The binder covered a mostly helical surface of the target, a tyrosine-type recombinase/integrase from Paenibacillus, together with the neighboring loops. All structures and binding effects were predicted by computation, and none was measured.

Target sequence: MEEFRRFVAYDYGRLPELTKRHLSWYEDNRERDTAIVSLILGSGLRVNEVATLTLTDIDWDSKRVLVDRKGEKMQSVPFSIRSKLDLEEYMRIRNSRYQPLASETALFLTKGGKPMTKNAMQKMVNKYSHAYGKPLSVHKLRHTFGTQLYKTKKDLRLVQDILGHSDPKTTTLYTHIGNDEQNNAVDEMDSFE

Starting binder sequence: SRERMRRIEEEAEKETQRALKELLKGLELMKERGDSDEEQEEFFAAYNDVKVALQDVDPDDPEDSEEQFERNVEQYRRFVRRFRRAYRRVMQ

This is the structural model for those sequences.
């Protein structure tokens, strides 16, 4: 999936069939779209969790995000070094390019300075996936995160903890993994890219 | 209706709980008989499709229409059937 991330970040804008209008739109949103894709691939977050992230939900030093998981308290979820770098590129231009109101706390914005919806993110992934030549989806990005994490550590607990549970009974089947171990696993997984 | 959709979500959660127990049992057997890492990863991947799809089965998502909920349920059920086939092959 690193190839798909690079396609969104760089290669899409080189396609000879892009109209000037489509290229301009791409260049305006490239950093945002790359950060969204990179974050899903590096953390396994649900697309609705990504869409509802605020600026204060990110802990840049620990590389973790705070999300509200259904039936649960807020959960801290790790993201990879690559996701951090791509998020930082987006943050560099978020205010100047999208011009949100000072009161706007949503992390990911549309060109009107408003929060980007879950459905808009899904449409964005579908657009790039068709151009890439594989019908990818947010499901496949999250599936890739889980399978790559499992390949790296061979530890079901890590995958279950990071992807989250909707059922408290499943949670009691094993001991939760500590935050540092989670972060190390996510970074180890991503280092082969 | 919402009541029907909540019942569907509850059934899916129970089904995924069963799938997790089957995954654990199958992985234990595969390790004992010396199945390759690739075979174990493919079996896990089948379960992981179920797990990821379940999280989209959400009757309370304000952005999902009833039609989108039904499509998410259909995708979930397809992945469950694929996992069931994988589990049967592992256990034979």
């Amino acid at each position: 999936m690193e190839e798909f991330r690079r396609f969104v970040a760089y290669d899409y804008g080189r396609l000879p069939e892009l109209t000037k209008r489509h290229l301009s739109w791409y260049e305006d949103n490239r950093e945002r779209d790359t950060a969204i894709v990179s974050l899903i691939l590096g953390s396994g977050l649900r697309v609705n969790e990504v869409a509802t992230l605020t600026l204060t939900d990110i802990d840049w030093d620990s590389k973790r995000v705070l999300v509200d998981r259904k039936g649960e308290k807020m959960q801290s979820v790790p993201f990879s070094i690559r996701s951090k770098l791509d998020l930082e590129e987006y943050m560099r231009i978020r205010n100047s390019r999208y011009q949100p109101l000072a009161s706007e706390t949503a992390l990911f914005l549309t060109k009107g300075g408003k929060p980007m919806t879950k459905n808009a993110m899904q449409k964005m992934v579908n657009k790039y996936s068709h151009a890439y030549g594989k019908p990818l989806s947010v499901h496949k990005l999250r599936h890739t995160f889980g399978t790559q994490l499992y390949k790296t550590k061979k530890d079901l607990r890590l995958v279950q903890d990071i992807l989250g549970h909707s059922d408290p009974k499943t949670t009691t089947l094993y001991t939760h993994i500590g935050n540092d171990e989670q972060n190390n696993a996510v970074d180890e997984m991503d280092s082969f890219e | 209706s919402r009541e029907r959709m909540r019942r569907i979500e509850e059934e899916a959660e129970k089904e995924t709980q069963r799938a997790l127990k089957e995954l654990l049992k199958g992985l234990e057997l595969m390790k004992e008989r010396g199945d390759s890492d690739e075979e174990q990863e493919e079996f896990f991947a089948a379960y992981n499709d179920v797990k990821v799809a379940l999280q989209d089965v959400d009757p309370d998502d304000p952005e999902d229409s009833e039609e989108q909920f039904e499509r998410n349920v259909e995708q979930y059920r397809r992945f469950v059937r694929r996992f069931r086939r994988a589990y049967r092959r592992v256990m034979q």

The binder's second helix lay along the target's His139, His143, Thr147, Tyr150 and Leu156. Its first helix also reached Leu156, and a binder loop met the target's Lys118. All mutations were made in the binder, each variant being built on and compared with the current lead, initially the starting design.

## L24R

Leu24, in the binder's first helix, rested against the target's Leu156. With L24R, predicted binding went up, and the variant became the current lead. Arg24 only grazed Leu156, while the binder lost a hydrogen bond from Gln17 to the target's Asp167 and a salt bridge from Asp58 to its Lys70. These changes did not explain the gain.

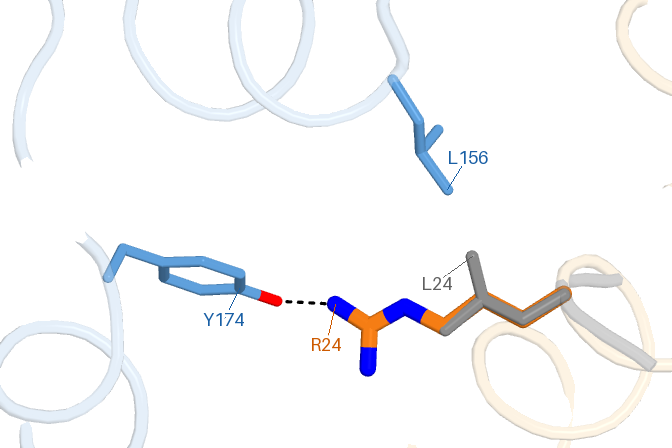
L24R near the target's Leu156 and Tyr174, with the old side chain gray, the new one orange and target residues blue. The close-ups each come from a single predicted structure, whose polar contacts are dashed; the description keeps to bonds found in a majority of the models.

## D49N

Asp49, in the second helix, hydrogen-bonded to the target's His139 and His143. When D49N was introduced, the modelled complex was weaker, and the mutation was dropped. Asn49 kept both bonds, so the contacts offered no explanation, although a carboxylate may pair better with histidines than a neutral amide does.

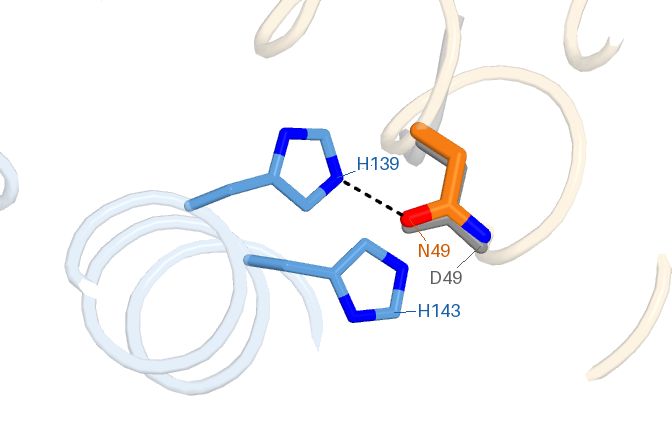
D49N beside the target's His139 and His143.

## Y47W

Tyr47, in the second helix, lightly touched the target's Gln160. In terms of predicted binding, Y47W was neither a gain nor a loss, and tyrosine stayed. Trp47 lay against Gln160 and the binder's Gln17 gained a hydrogen bond to the target's Ser166, with no evident net benefit.

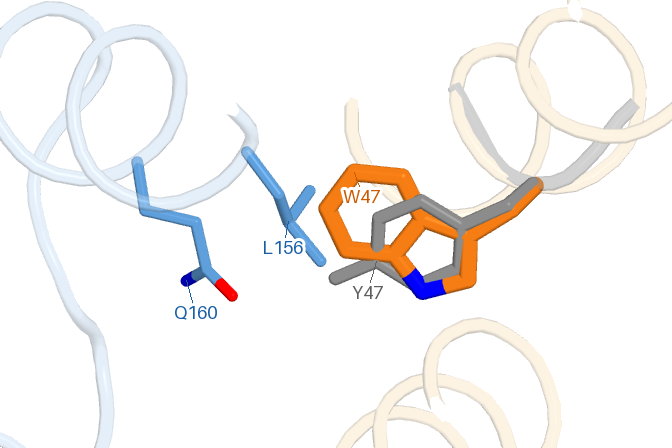
Y47W with the target's Leu156 and Gln160.

## L20I + R24Q + D49N

The binder's Leu20 leaned on the target's Leu156, Arg24 brushed it, and Asp49 bonded to the histidine pair. This variant showed essentially no change in computed affinity and was not kept. Ile20 made only slight contact, now with the target's Gln160, while Gln24 and Asn49 behaved like their predecessors. The other mutations may have offset the cost of D49N.

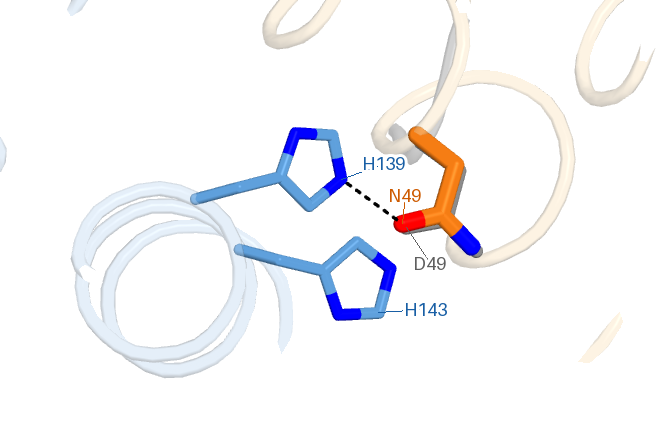
D49N in the combined variant, with the target's His139 and His143.

## E63D

Glu63, in the binder's loop, nestled against the target's Thr117, Lys118 and Asn119 and hydrogen-bonded to the backbone of the latter two. E63D severely undermined the predicted interaction and was rejected. Asp63 merely skimmed Lys118. It has the same charge but is one methylene shorter, so reach was probably what mattered.

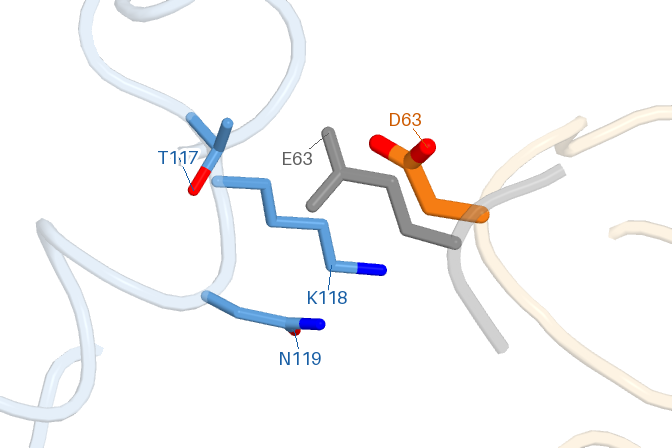
E63D with the target's Thr117, Lys118 and Asn119.

## L23R

Leu23, in the first helix, sat against the target's Leu156. With L23R, predicted binding fell sharply, and leucine was retained. The variant could not be placed reliably on the target. A charged side chain probably suited this hydrophobic contact poorly.

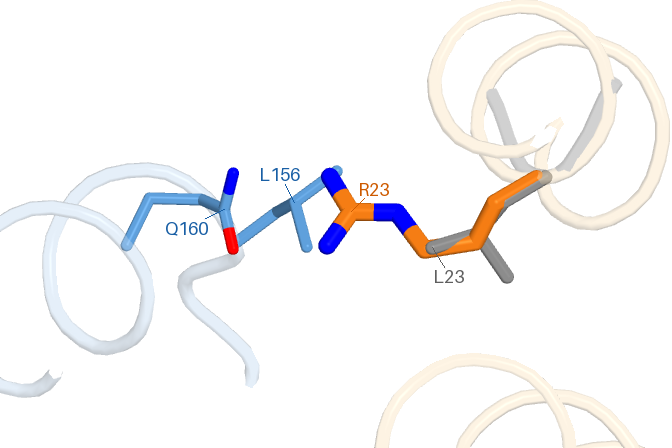
L23R laid onto the earlier design's pose, with the target's Leu156 and Gln160.

## D64Q

The binder's loop residue Asp64 formed a salt bridge with the target's Lys118. Introducing D64Q made the modelled complex much weaker, so the lead stood. Gln64 found no lasting partner, and the binder's Glu63 lost its bond to the Lys118 backbone. The negative charge apparently helped seat the loop.

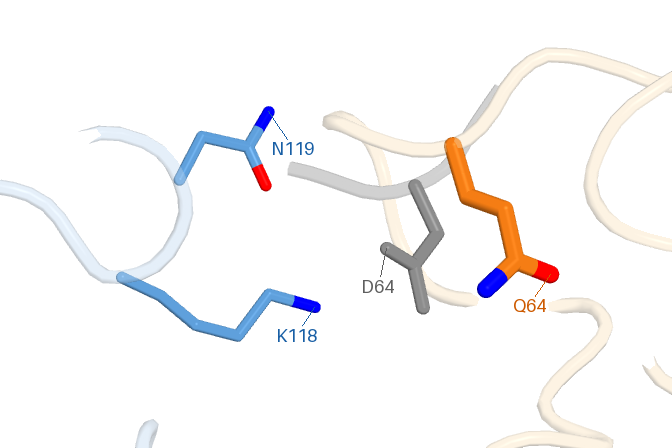
D64Q near the target's Lys118 and Asn119.

## L27Q + Q40K + F44Y

The binder's Leu27 and Gln40 grazed the target's Tyr150, while Phe44, in the second helix, lay among its Gly146, Thr147, Tyr150, Leu156 and Val159. For predicted binding, the combination was a large step backward and was discarded. No reliable binding geometry emerged. Adding a hydroxyl within that largely nonpolar site was a plausible cause, but no mutation was isolated.

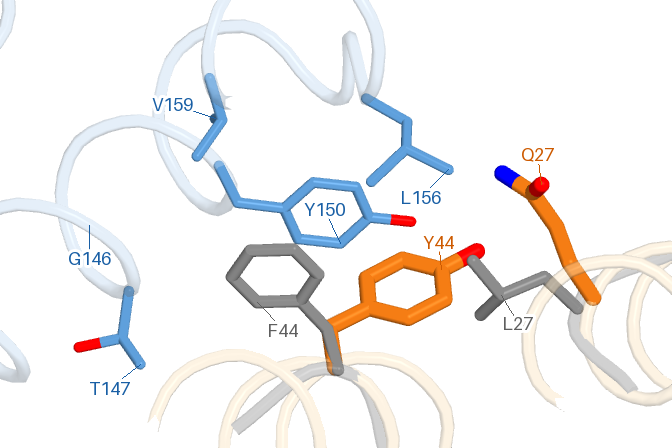
F44Y and L27Q laid onto the earlier design's pose, with the target's Gly146, Thr147, Tyr150, Leu156 and Val159.

## E9D + Q40H + F79L

The binder's Glu9 formed a salt bridge with the target's Lys70, Gln40 brushed Tyr150, and Phe79, in the third helix, rested on His139. The variant showed a large loss in computed affinity and was set aside. Its placement was uncertain. A shorter acid or the missing aromatic ring could have contributed, but the effects were inseparable.

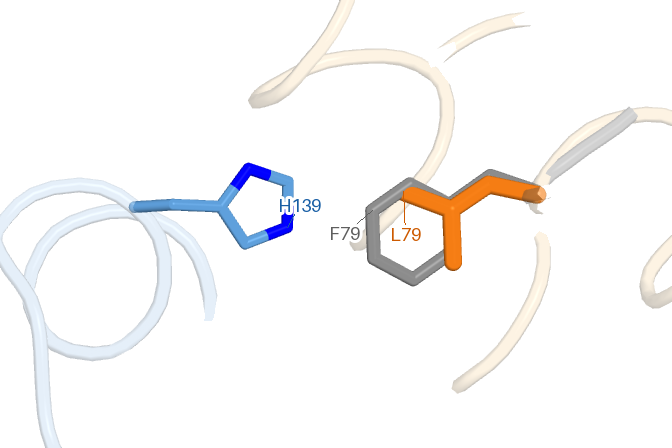
F79L laid onto the earlier design's pose, with the target's His139.

## L27K

Leu27, in the first helix, made only marginal contact with the target's Tyr150. L27K greatly weakened the predicted interaction and was dropped, leaving no dependable model of the complex. So slight a contact hardly explained this, although a positive charge may have been unwelcome near the target's lysines.

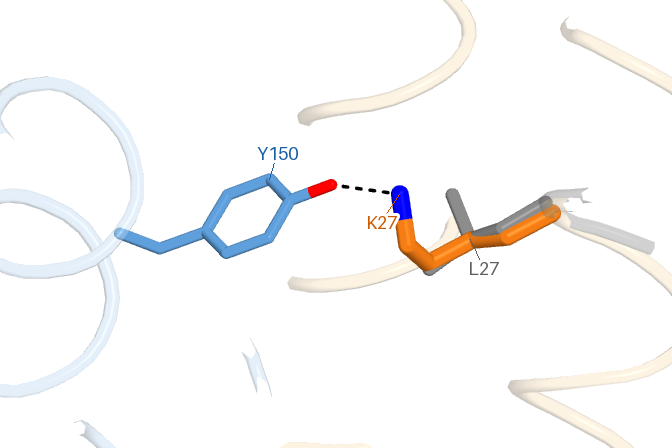
L27K beside the target's Tyr150.

## E41R

Glu41, in the second helix, lay against the target's Tyr150, Lys151 and Lys154, forming a salt bridge with the last. With E41R, predicted binding went down steeply, and glutamate stayed. No convincing bound arrangement was found, probably because charge reversal turned attraction to the lysines into repulsion.

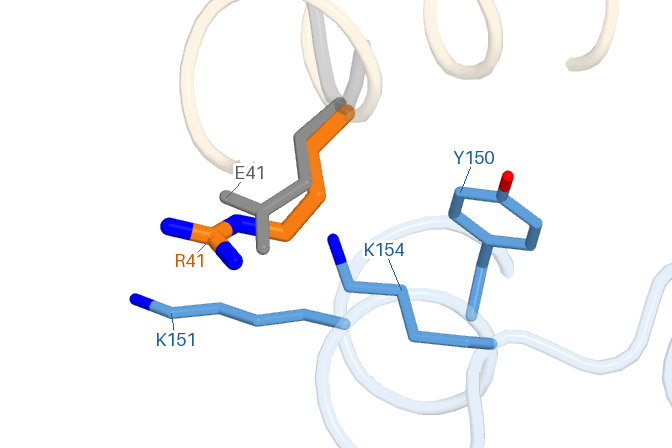
E41R laid onto the earlier design's pose, with the target's Tyr150, Lys151 and Lys154.

## K51F

Lys51, in the second helix, hydrogen-bonded to the backbone of the target's Gly164. When K51F was introduced, the modelled complex was tighter, and it became the current lead. Phe51 settled against the target's Leu163 and His165, and the binder's Asp37 gained packing against its Lys154. Covering nonpolar surface with a ring likely outweighed the lost hydrogen bond.

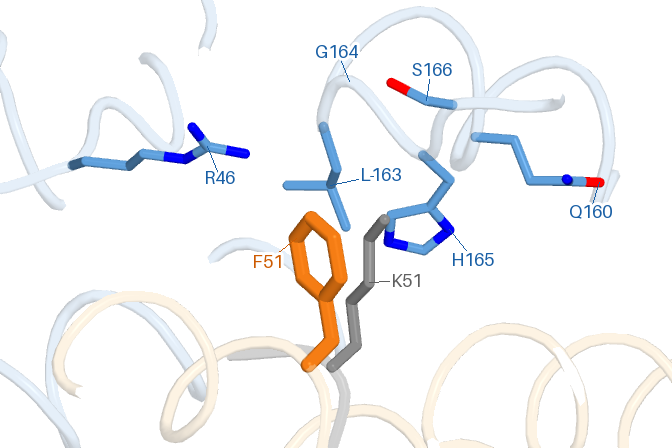
K51F with the target's Arg46, Gln160, Leu163, Gly164, His165 and Ser166.

## L23F + N48L + V52L

The binder's Leu23 touched the target's Leu156. In the second helix, Asn48 bonded to the backbone of the target's His143 and contacted Thr147, while Val52 met His139 and Arg142. In terms of predicted binding, the combination was a large improvement and became the current lead.

Phe23 stayed on Leu156, Leu48 covered His143, Gly146 and Thr147, and Leu52 extended its contacts to His143 and Leu163. The binder's Tyr47 and Gln55 gained hydrogen bonds to the target's Gln160 and Gly164 backbone, respectively, although Asp37 lost its salt bridge to Lys154. Fuller hydrophobic packing was the likely reason, but no single mutation could be credited.

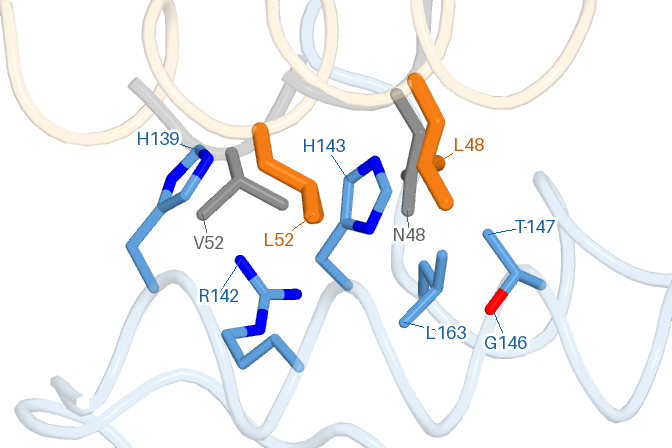
N48L and V52L with the target's His139, Arg142, His143, Gly146, Thr147 and Leu163.

## Q17R + L27Q + Q55N

The binder's Gln17 and Leu27 skimmed the target's Asp167 and Tyr150, respectively. Gln55, in the second helix, rested on the target's Arg46 and bonded to Arg142 and the Gly164 backbone. Computed affinity was about unchanged, and the lead was kept. Arg17 remained peripheral, Gln27 hydrogen-bonded to Tyr150, and the shorter Asn55 lost the Gly164 bond, so gains and losses may have cancelled.

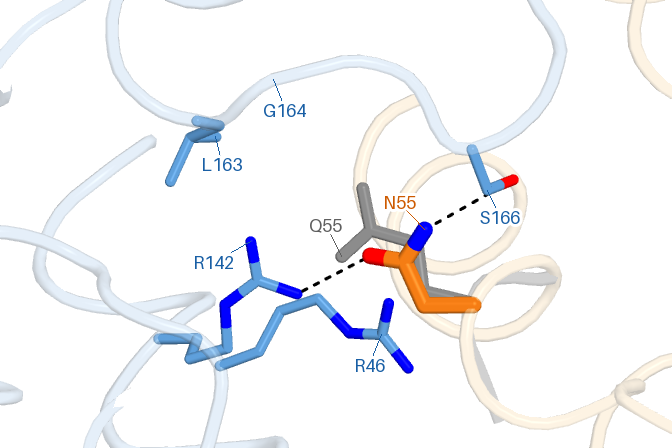
Q55N with the target's Arg46, Arg142, Leu163, Gly164 and Ser166.

## L48D + D49N + L54I

In the second helix, Leu48 covered the target's His143, Gly146 and Thr147, Asp49 bonded to the histidine pair, and Leu54 touched Ser166. These mutations badly undermined the predicted interaction and were rejected. The variant had no well-defined position on the target. Burying a charge at position 48 was a likely contributor, though it was not tested alone.

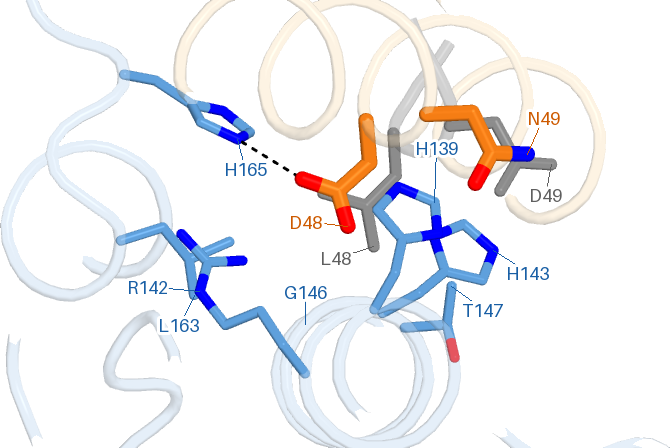
L48D and D49N laid onto the earlier design's pose, with the target's His139, Arg142, His143, Gly146, Thr147, Leu163 and His165.

## Overall design and target preferences

The best design carried L23F + L24R + N48L + K51F + V52L. It was predicted to bind far better than the starting design, with a confidently modelled interface.

Final binder sequence: SRERMRRIEEEAEKETQRALKEFRKGLELMKERGDSDEEQEEFFAAYLDVFLALQDVDPDDPEDSEEQFERNVEQYRRFVRRFRRAYRRVMQ

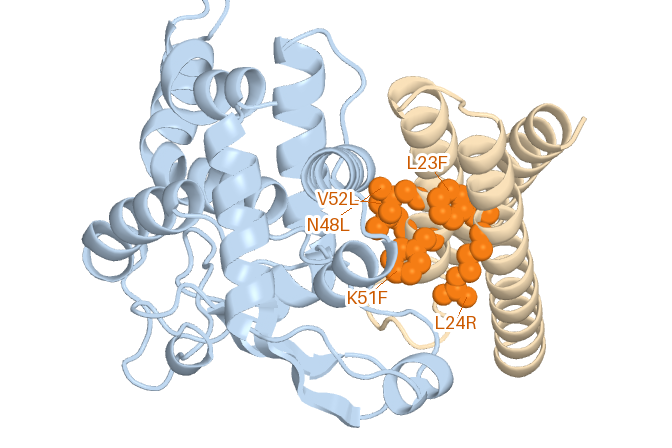
The whole final complex, with the target pale blue, the binder pale orange and side chains that differ from the start as orange spheres.

The predictions favored a hydrophobic face on the binder's second helix. Phe44, Leu48, Phe51 and Leu52 covered the target's helical surface from His139 to Leu163, flanked by Phe23 on the target's Leu156 and Phe79 on its His139. Of these, only Phe51 was shown to help on its own. Arg24 was also favored, for unclear reasons.

Around this core, the predictions favored acidic binder residues: Glu41 facing the target's Lys154, Asp49 at its histidine pair, and both Asp64 and the long side chain of Glu63 at its Lys118. They argued against shortening Glu63, neutralizing Asp49 or Asp64, and placing a positive charge at binder positions 23, 27 or 41. Less directly, they also disfavored added polarity at position 44 and an acid at position 48.